# Reshaping a nanobody against an arsenate reductase

The starting design is a 124-residue nanobody set against a glutaredoxin-family arsenate reductase from Cytophagales.

Target sequence: MEFSNRQVTIFYKPEEKKDKNTYDLAMQLSEHILGIDVLKQKITETQLIEILNHLKRTPADLVDKSSDTYIKKYEGVDLTDDDWIKALTANPEMLFTPIVFFGKRGMLVDTPSRVLDLDPTHGFNDLKT

Starting nanobody: QVQLVESGGGLVQAGGSLRLSCAASRRGEALAIMAWFRQAPGKEREFVAKIILFFDTKTYGDSVKGRFTISRDNAEYLVYLQMDSLKPEDTAVYYCAATENFHDSSRPEDYDYWGQGTQVTVSS

Numbering runs sequentially along each chain, without an antibody scheme. Every structure and binding outcome here comes from computation, not measurement.

All three of the nanobody's binding loops reach the target. In CDR1, Ala30 lies against target Gln7, His32, Ile33 and Leu34. In CDR2, Phe54 covers strand residues of the target, while Phe55 reaches a helix at Gln47, Glu50 and Ile51. In CDR3, Phe102 meets target Ile36 and Gln41. Framework Tyr77 hydrogen-bonds to target Gln7.

Each candidate makes several replacements in the baseline, the best design so far, so its outcome belongs to the whole set.

## Candidate 1: E29N, F54I, E100R, D104W

Binder Phe54 rests on target Thr9, Phe11 and Phe101. Glu29 and Glu100 only graze target His32 and Leu34, respectively, and Asp104 has no lasting contact.

I'd call this set a predicted winner, and all four replacements enter the baseline. The pose shifts. Trp104 lies along target Thr46, Gln47 and Glu50, Arg100 presses on Leu34, Ile54 keeps Thr9 and Phe11, and Asn29 still grazes His32. Binder Phe55 trades target Phe11 and Gln47 for His54 and Phe101, while the backbone of binder Leu31 gains a hydrogen bond to target Gln7. The added packing may help, as may shedding three acidic side chains.

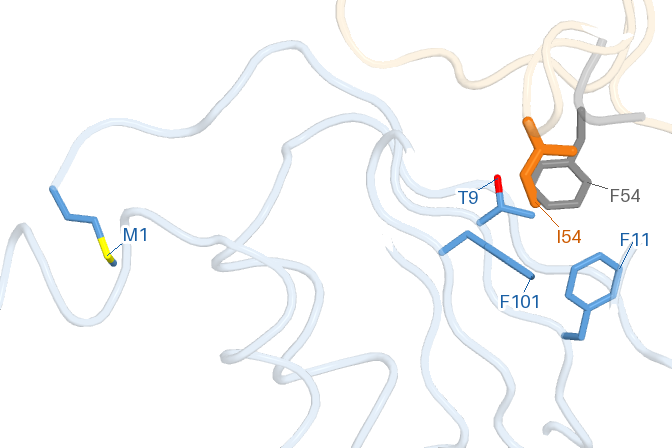
F54I near target Thr9, Phe11 and Phe101, with the old side chain gray, the new one orange and target residues blue. Here and below, any dashes link polar atoms that lie close in one sampled model; the discussion ignores those that don't recur across predictions.

## Candidate 2: G28R, I54A, F55Y, T57V

Binder Gly28 brushes target Glu31 and His32, and Ile54 covers Thr9 and Phe11. Phe55 nestles among target Glu50, Ile51, His54 and Phe101, while Thr57 hydrogen-bonds to Glu50.

This variant is predicted to bind far more weakly than the baseline and is dropped. Its pose is too uncertain to read contacts from. Plausibly, alanine leaves a gap and valine forfeits the hydrogen bond.

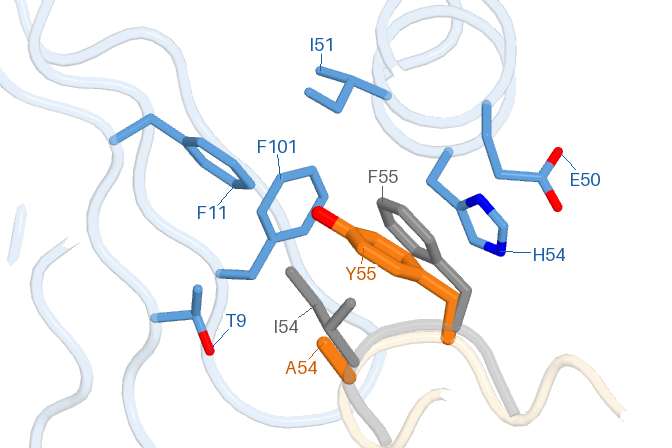
F55Y and I54A, laid onto the baseline pose, near target Thr9, Phe11, Ile51 and Phe101.

## Candidate 3: L53E, F102Y, R107S

Binder Phe102 now sits against target Phe11, Ile36 and Gln47, its backbone hydrogen-bonded to Gln41 and Gln47. Leu53 and Arg107 make no consistent contact.

With these replacements, predicted binding weakens sharply, so the baseline stays. No reliable pose emerges. Tyrosine's hydroxyl may suit this largely nonpolar site poorly, though the other two changes could matter indirectly.

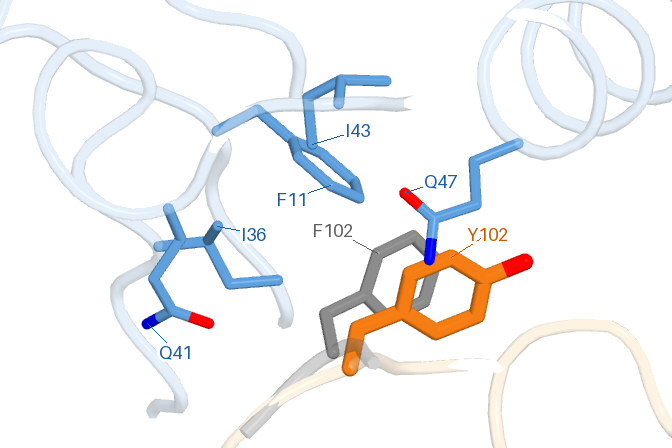
F102Y, laid onto the baseline pose, near target Phe11, Ile36, Gln41 and Gln47.

## Candidate 4: R27Y, H103Q, W104H

Binder Trp104 lines target Thr46, Gln47 and Glu50. His103 skims Gln47, and Arg27 has no regular partner.

Introduced together, these replacements impair predicted binding and are not kept. The placement is uncertain, but histidine's smaller ring would probably cover less of the helix.

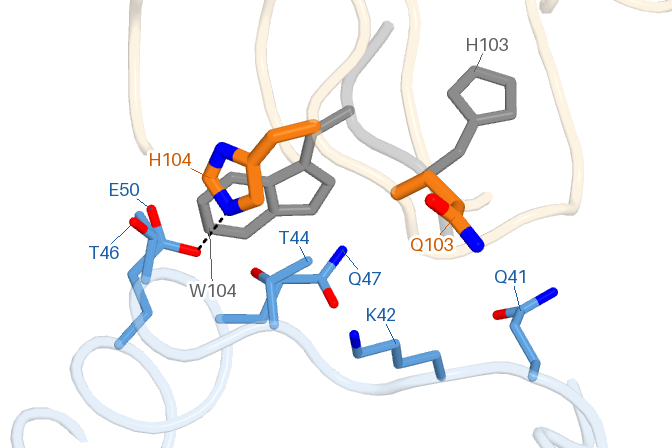
W104H and H103Q near target Thr46, Gln47 and Glu50.

## Candidate 5: A30M, F55R, F102I

Binder Ala30 is tucked against target Gln7 and His32 through Leu34. Phe55 and Phe102 occupy the patches around target Ile51 and Ile36, respectively.

This variant greatly reduces predicted binding and is set aside, with no dependable pose. Losing both aromatic rings is a likely cost, and methionine may crowd the target strand.

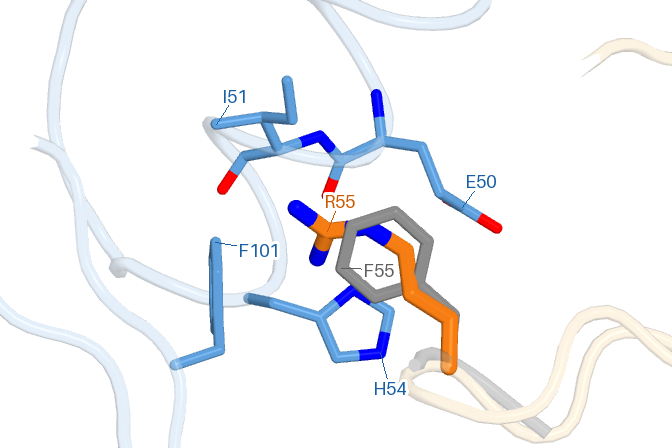
F55R, laid onto the baseline pose, near target Glu50, Ile51, His54 and Phe101.

## Candidate 6: G28D, F55Y, R100K, N101Y

Binder Phe55 contacts target Ile51 and its neighbors, and Arg100 leans on Leu34. Gly28 lightly touches target Glu31 and His32, as Asn101 does Gln41.

I'd call this set a predicted loser by a wide margin, and the baseline holds. No pose is well defined. Aspartate might repel target Glu31, and the added hydroxyl at binder position 55 might be awkward to bury.

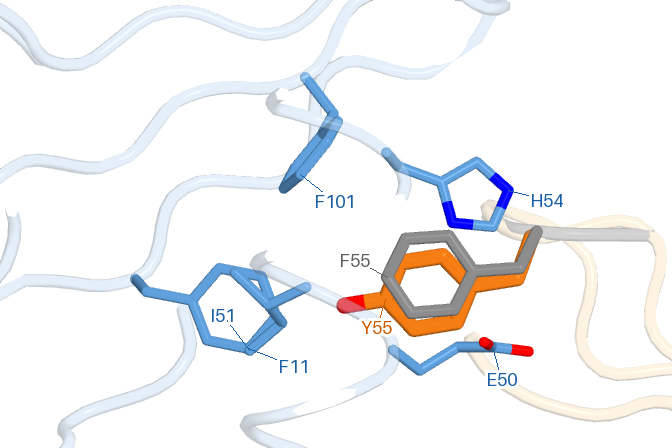
F55Y, laid onto the baseline pose, near target Phe11, Ile51, His54 and Phe101.

## Candidate 7: N29D, F102S, W104I

Binder Asn29 grazes target His32. Phe102 and Trp104 both touch target Gln47, with Phe102 also reaching Phe11 and Ile36, and Trp104 reaching Thr46 and Glu50.

Against the baseline, this variant is the much weaker predicted binder and is discarded. Its contacts cannot be assigned, but removing two large rings presumably strips away much of CDR3's packing.

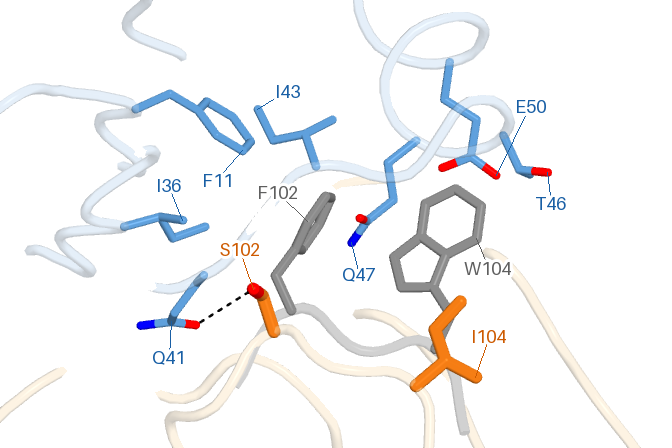
F102S and W104I near target Phe11, Ile36, Gln47 and Glu50.

## Candidate 8: L31F, F55R, T57F, R100G

Binder Leu31 hydrogen-bonds through its backbone to target Gln7. Phe55 and Thr57 both meet target Glu50, by packing and a hydrogen bond respectively, and Arg100 rests on Leu34.

With this set, modelled binding falls steeply and the baseline is unchanged. The pose is unresolved. Arginine could in principle pair with target Glu50, but may be a poor substitute for a ring beside Ile51 and Phe101.

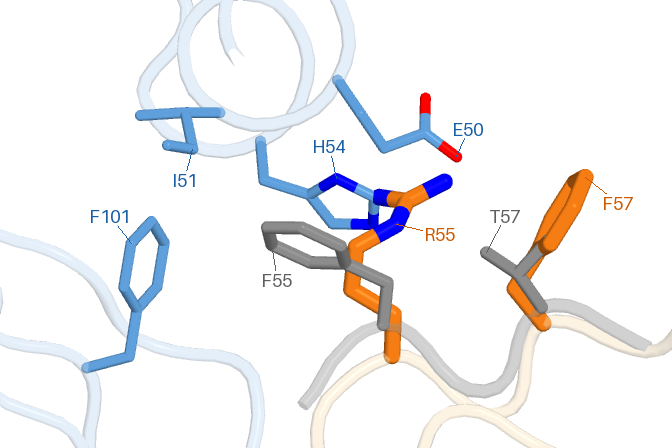
F55R and T57F, laid onto the baseline pose, near target Glu50, Ile51, His54 and Phe101.

## Candidate 9: G28T, A30G, K58I

Binder Gly28 just reaches target Glu31 and His32, while Ala30 sits snugly against Gln7, His32, Ile33 and Leu34. Lys58 has no lasting contact.

Introduced into the baseline, these replacements greatly improve predicted binding, and all three carry forward. The backbone of Thr28 hydrogen-bonds to target His32, and binder Asn29 gains a backbone-to-backbone hydrogen bond with target Ile33. Gly30 only brushes the surface. Losing the methyl group may let CDR1 settle against the strand's edge, exchanging side-chain packing for backbone pairing. Ile58 still has no steady partner, so contacts do not explain any part it plays.

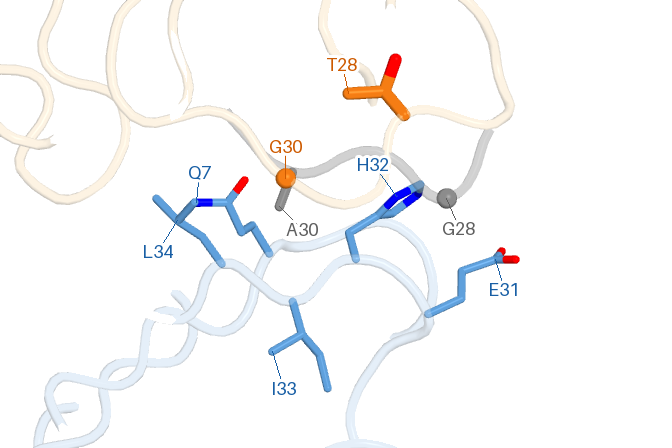
A30G and G28T near target Gln7, His32, Ile33 and Leu34.

## Candidate 10: A32F, F55W, R100M

Binder Ala32 grazes target Leu34, and Arg100 packs against it. Phe55 remains among target Glu50, Ile51, His54 and Phe101.

This variant sharply reduces predicted binding and is rejected. Phe32 now presses on target Leu34, while Met100 scarcely reaches it. Trp55 keeps target Ile51, His54 and Phe101 but loses Glu50. Binder Phe102 loses its backbone hydrogen bond to target Gln47, although framework Glu76 gains bonds to the backbone of target Arg6 and Gln7. The bulkier rings may nudge the loops out of place: new contacts need not mean a better fit.

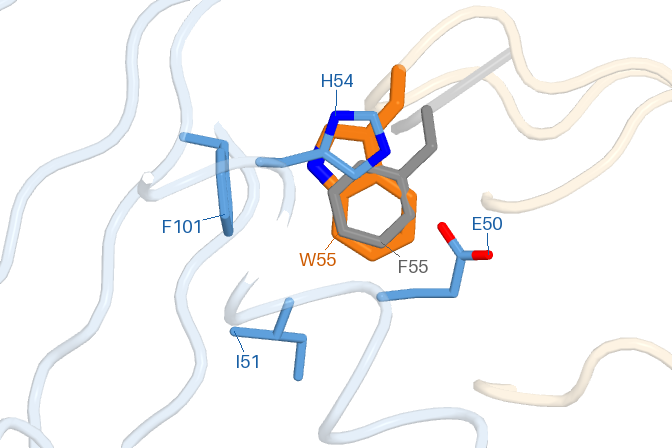
F55W near target Glu50, Ile51, His54 and Phe101.

## Candidate 11: R26M, T28S, G30T, L31R

Binder Thr28 and Leu31 make backbone hydrogen bonds to target His32 and Gln7, respectively. Arg26 skims His32, and Gly30 skims Gln7, Ile33 and Leu34.

I'd call this set a heavy predicted loss, and it goes no further. No trustworthy pose appears. Backbone bonds depend on loop shape, which a branched threonine in place of glycine could disturb.

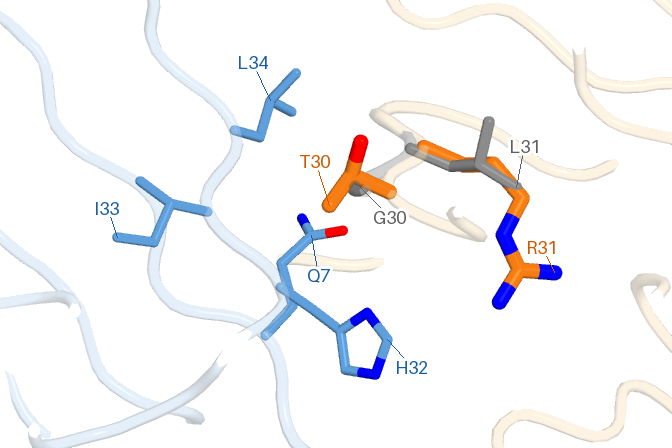
G30T and L31R near target Gln7, His32, Ile33 and Leu34.

## Candidate 12: G30L, A32G, F55W

Binder Gly30 and Ala32 both brush target Leu34, and Phe55 fills the site by Ile51 and Phe101.

This variant is expected to bind far more weakly than the baseline, which stays. Its placement is unclear. Leucine may hold CDR1 off the strand, and tryptophan may be oversized for the CDR2 site.

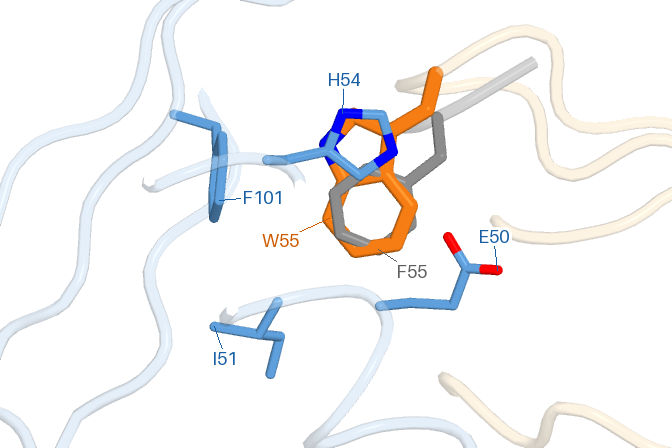
F55W beside target Glu50, Ile51, His54 and Phe101.

## Candidate 13: N29K, G30L, I54T

Binder Asn29 pairs its backbone with target Ile33, which Gly30 lightly touches. In the current baseline, Ile54 covers target Thr9, Phe11 and Phe101.

With these replacements, predicted binding drops markedly, and none is retained. There is no firm pose. Leucine may obstruct the backbone pairing, while threonine offers the target's aromatic rings less nonpolar surface.

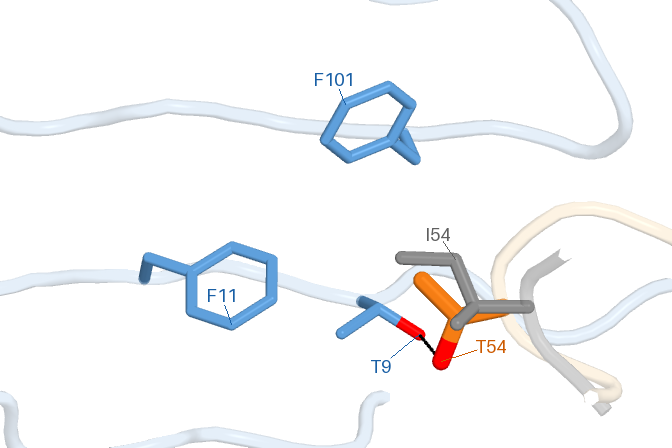
I54T near target Thr9, Phe11 and Phe101.

## Candidate 14: A32N, I54V, F102M

Binder Ala32 grazes target Leu34, and Ile54 rests on Thr9, Phe11 and Phe101. Phe102 contacts target Phe11, Ile36, Ile43 and Gln47, with backbone bonds to Gln41 and Gln47.

Together, these replacements severely impair predicted binding, leaving the baseline in place. The pose is in doubt. Valine and methionine are both nonpolar, so size and shape may matter too, though Asn32 could also contribute.

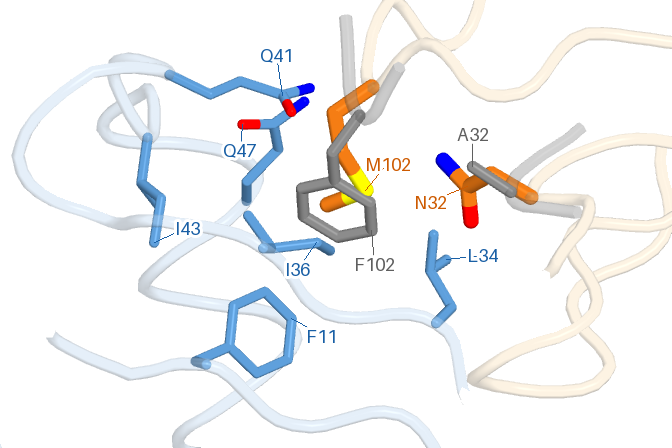
F102M and A32N near target Phe11, Leu34, Ile36, Ile43 and Gln47.

## Candidate 15: F55S, T57L, W104L

Binder Phe55, Thr57 and Trp104 converge on target Glu50. Thr57 hydrogen-bonds to it, while the rings also reach target Ile51 and Gln47, respectively.

This variant greatly reduces predicted binding and is dropped. No convincing pose results, probably because two rings and a hydrogen bond leave the same helix at once.

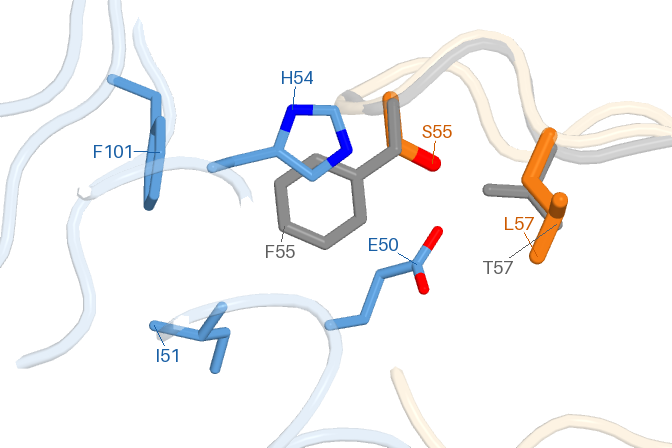
F55S and T57L, laid onto the baseline pose, near target Glu50, Ile51, His54 and Phe101.

## The resulting design

Candidate 9 is the best overall, carrying G28T, E29N, A30G, F54I, K58I, E100R and D104W. It is predicted to bind far better than the start, with moderate confidence in the modelled interface.

Final nanobody: QVQLVESGGGLVQAGGSLRLSCAASRRTNGLAIMAWFRQAPGKEREFVAKIILIFDTITYGDSVKGRFTISRDNAEYLVYLQMDSLKPEDTAVYYCAATRNFHWSSRPEDYDYWGQGTQVTVSS

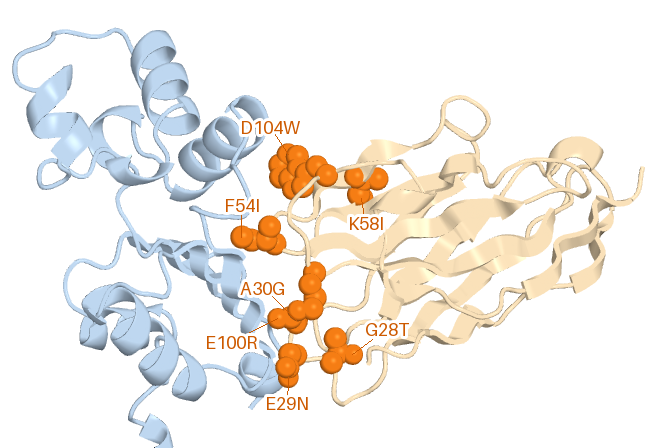
The final complex, with the target pale blue, the binder pale orange and side chains that differ from the start as orange spheres.

## What this target wants

No replacement is tested alone, so these preferences are inferences. Along the target's His32 and Ile33 strand and nearby Gln7, the predictions favor backbone hydrogen bonds from binder Thr28, Asn29 and Leu31, with tiny Gly30 leaving room. Framework Tyr77 adds a bond to target Gln7, and Arg100 covers Leu34.

Across the nonpolar surface, they favor binder Ile54 on target Thr9, Phe11 and Phe101, Phe55 by Ile51 and His54, and Phe102 by Ile36 and Ile43. On the target helix, they favor the broad ring of binder Trp104 over Gln47 and Glu50, and the hydroxyl of Thr57 for Glu50.

The predictions disfavor sets that put anything larger than alanine at binder position 30, shrink Ile54 or Trp104, remove the Thr57 hydroxyl, or exchange Phe55 or Phe102, even for another aromatic residue.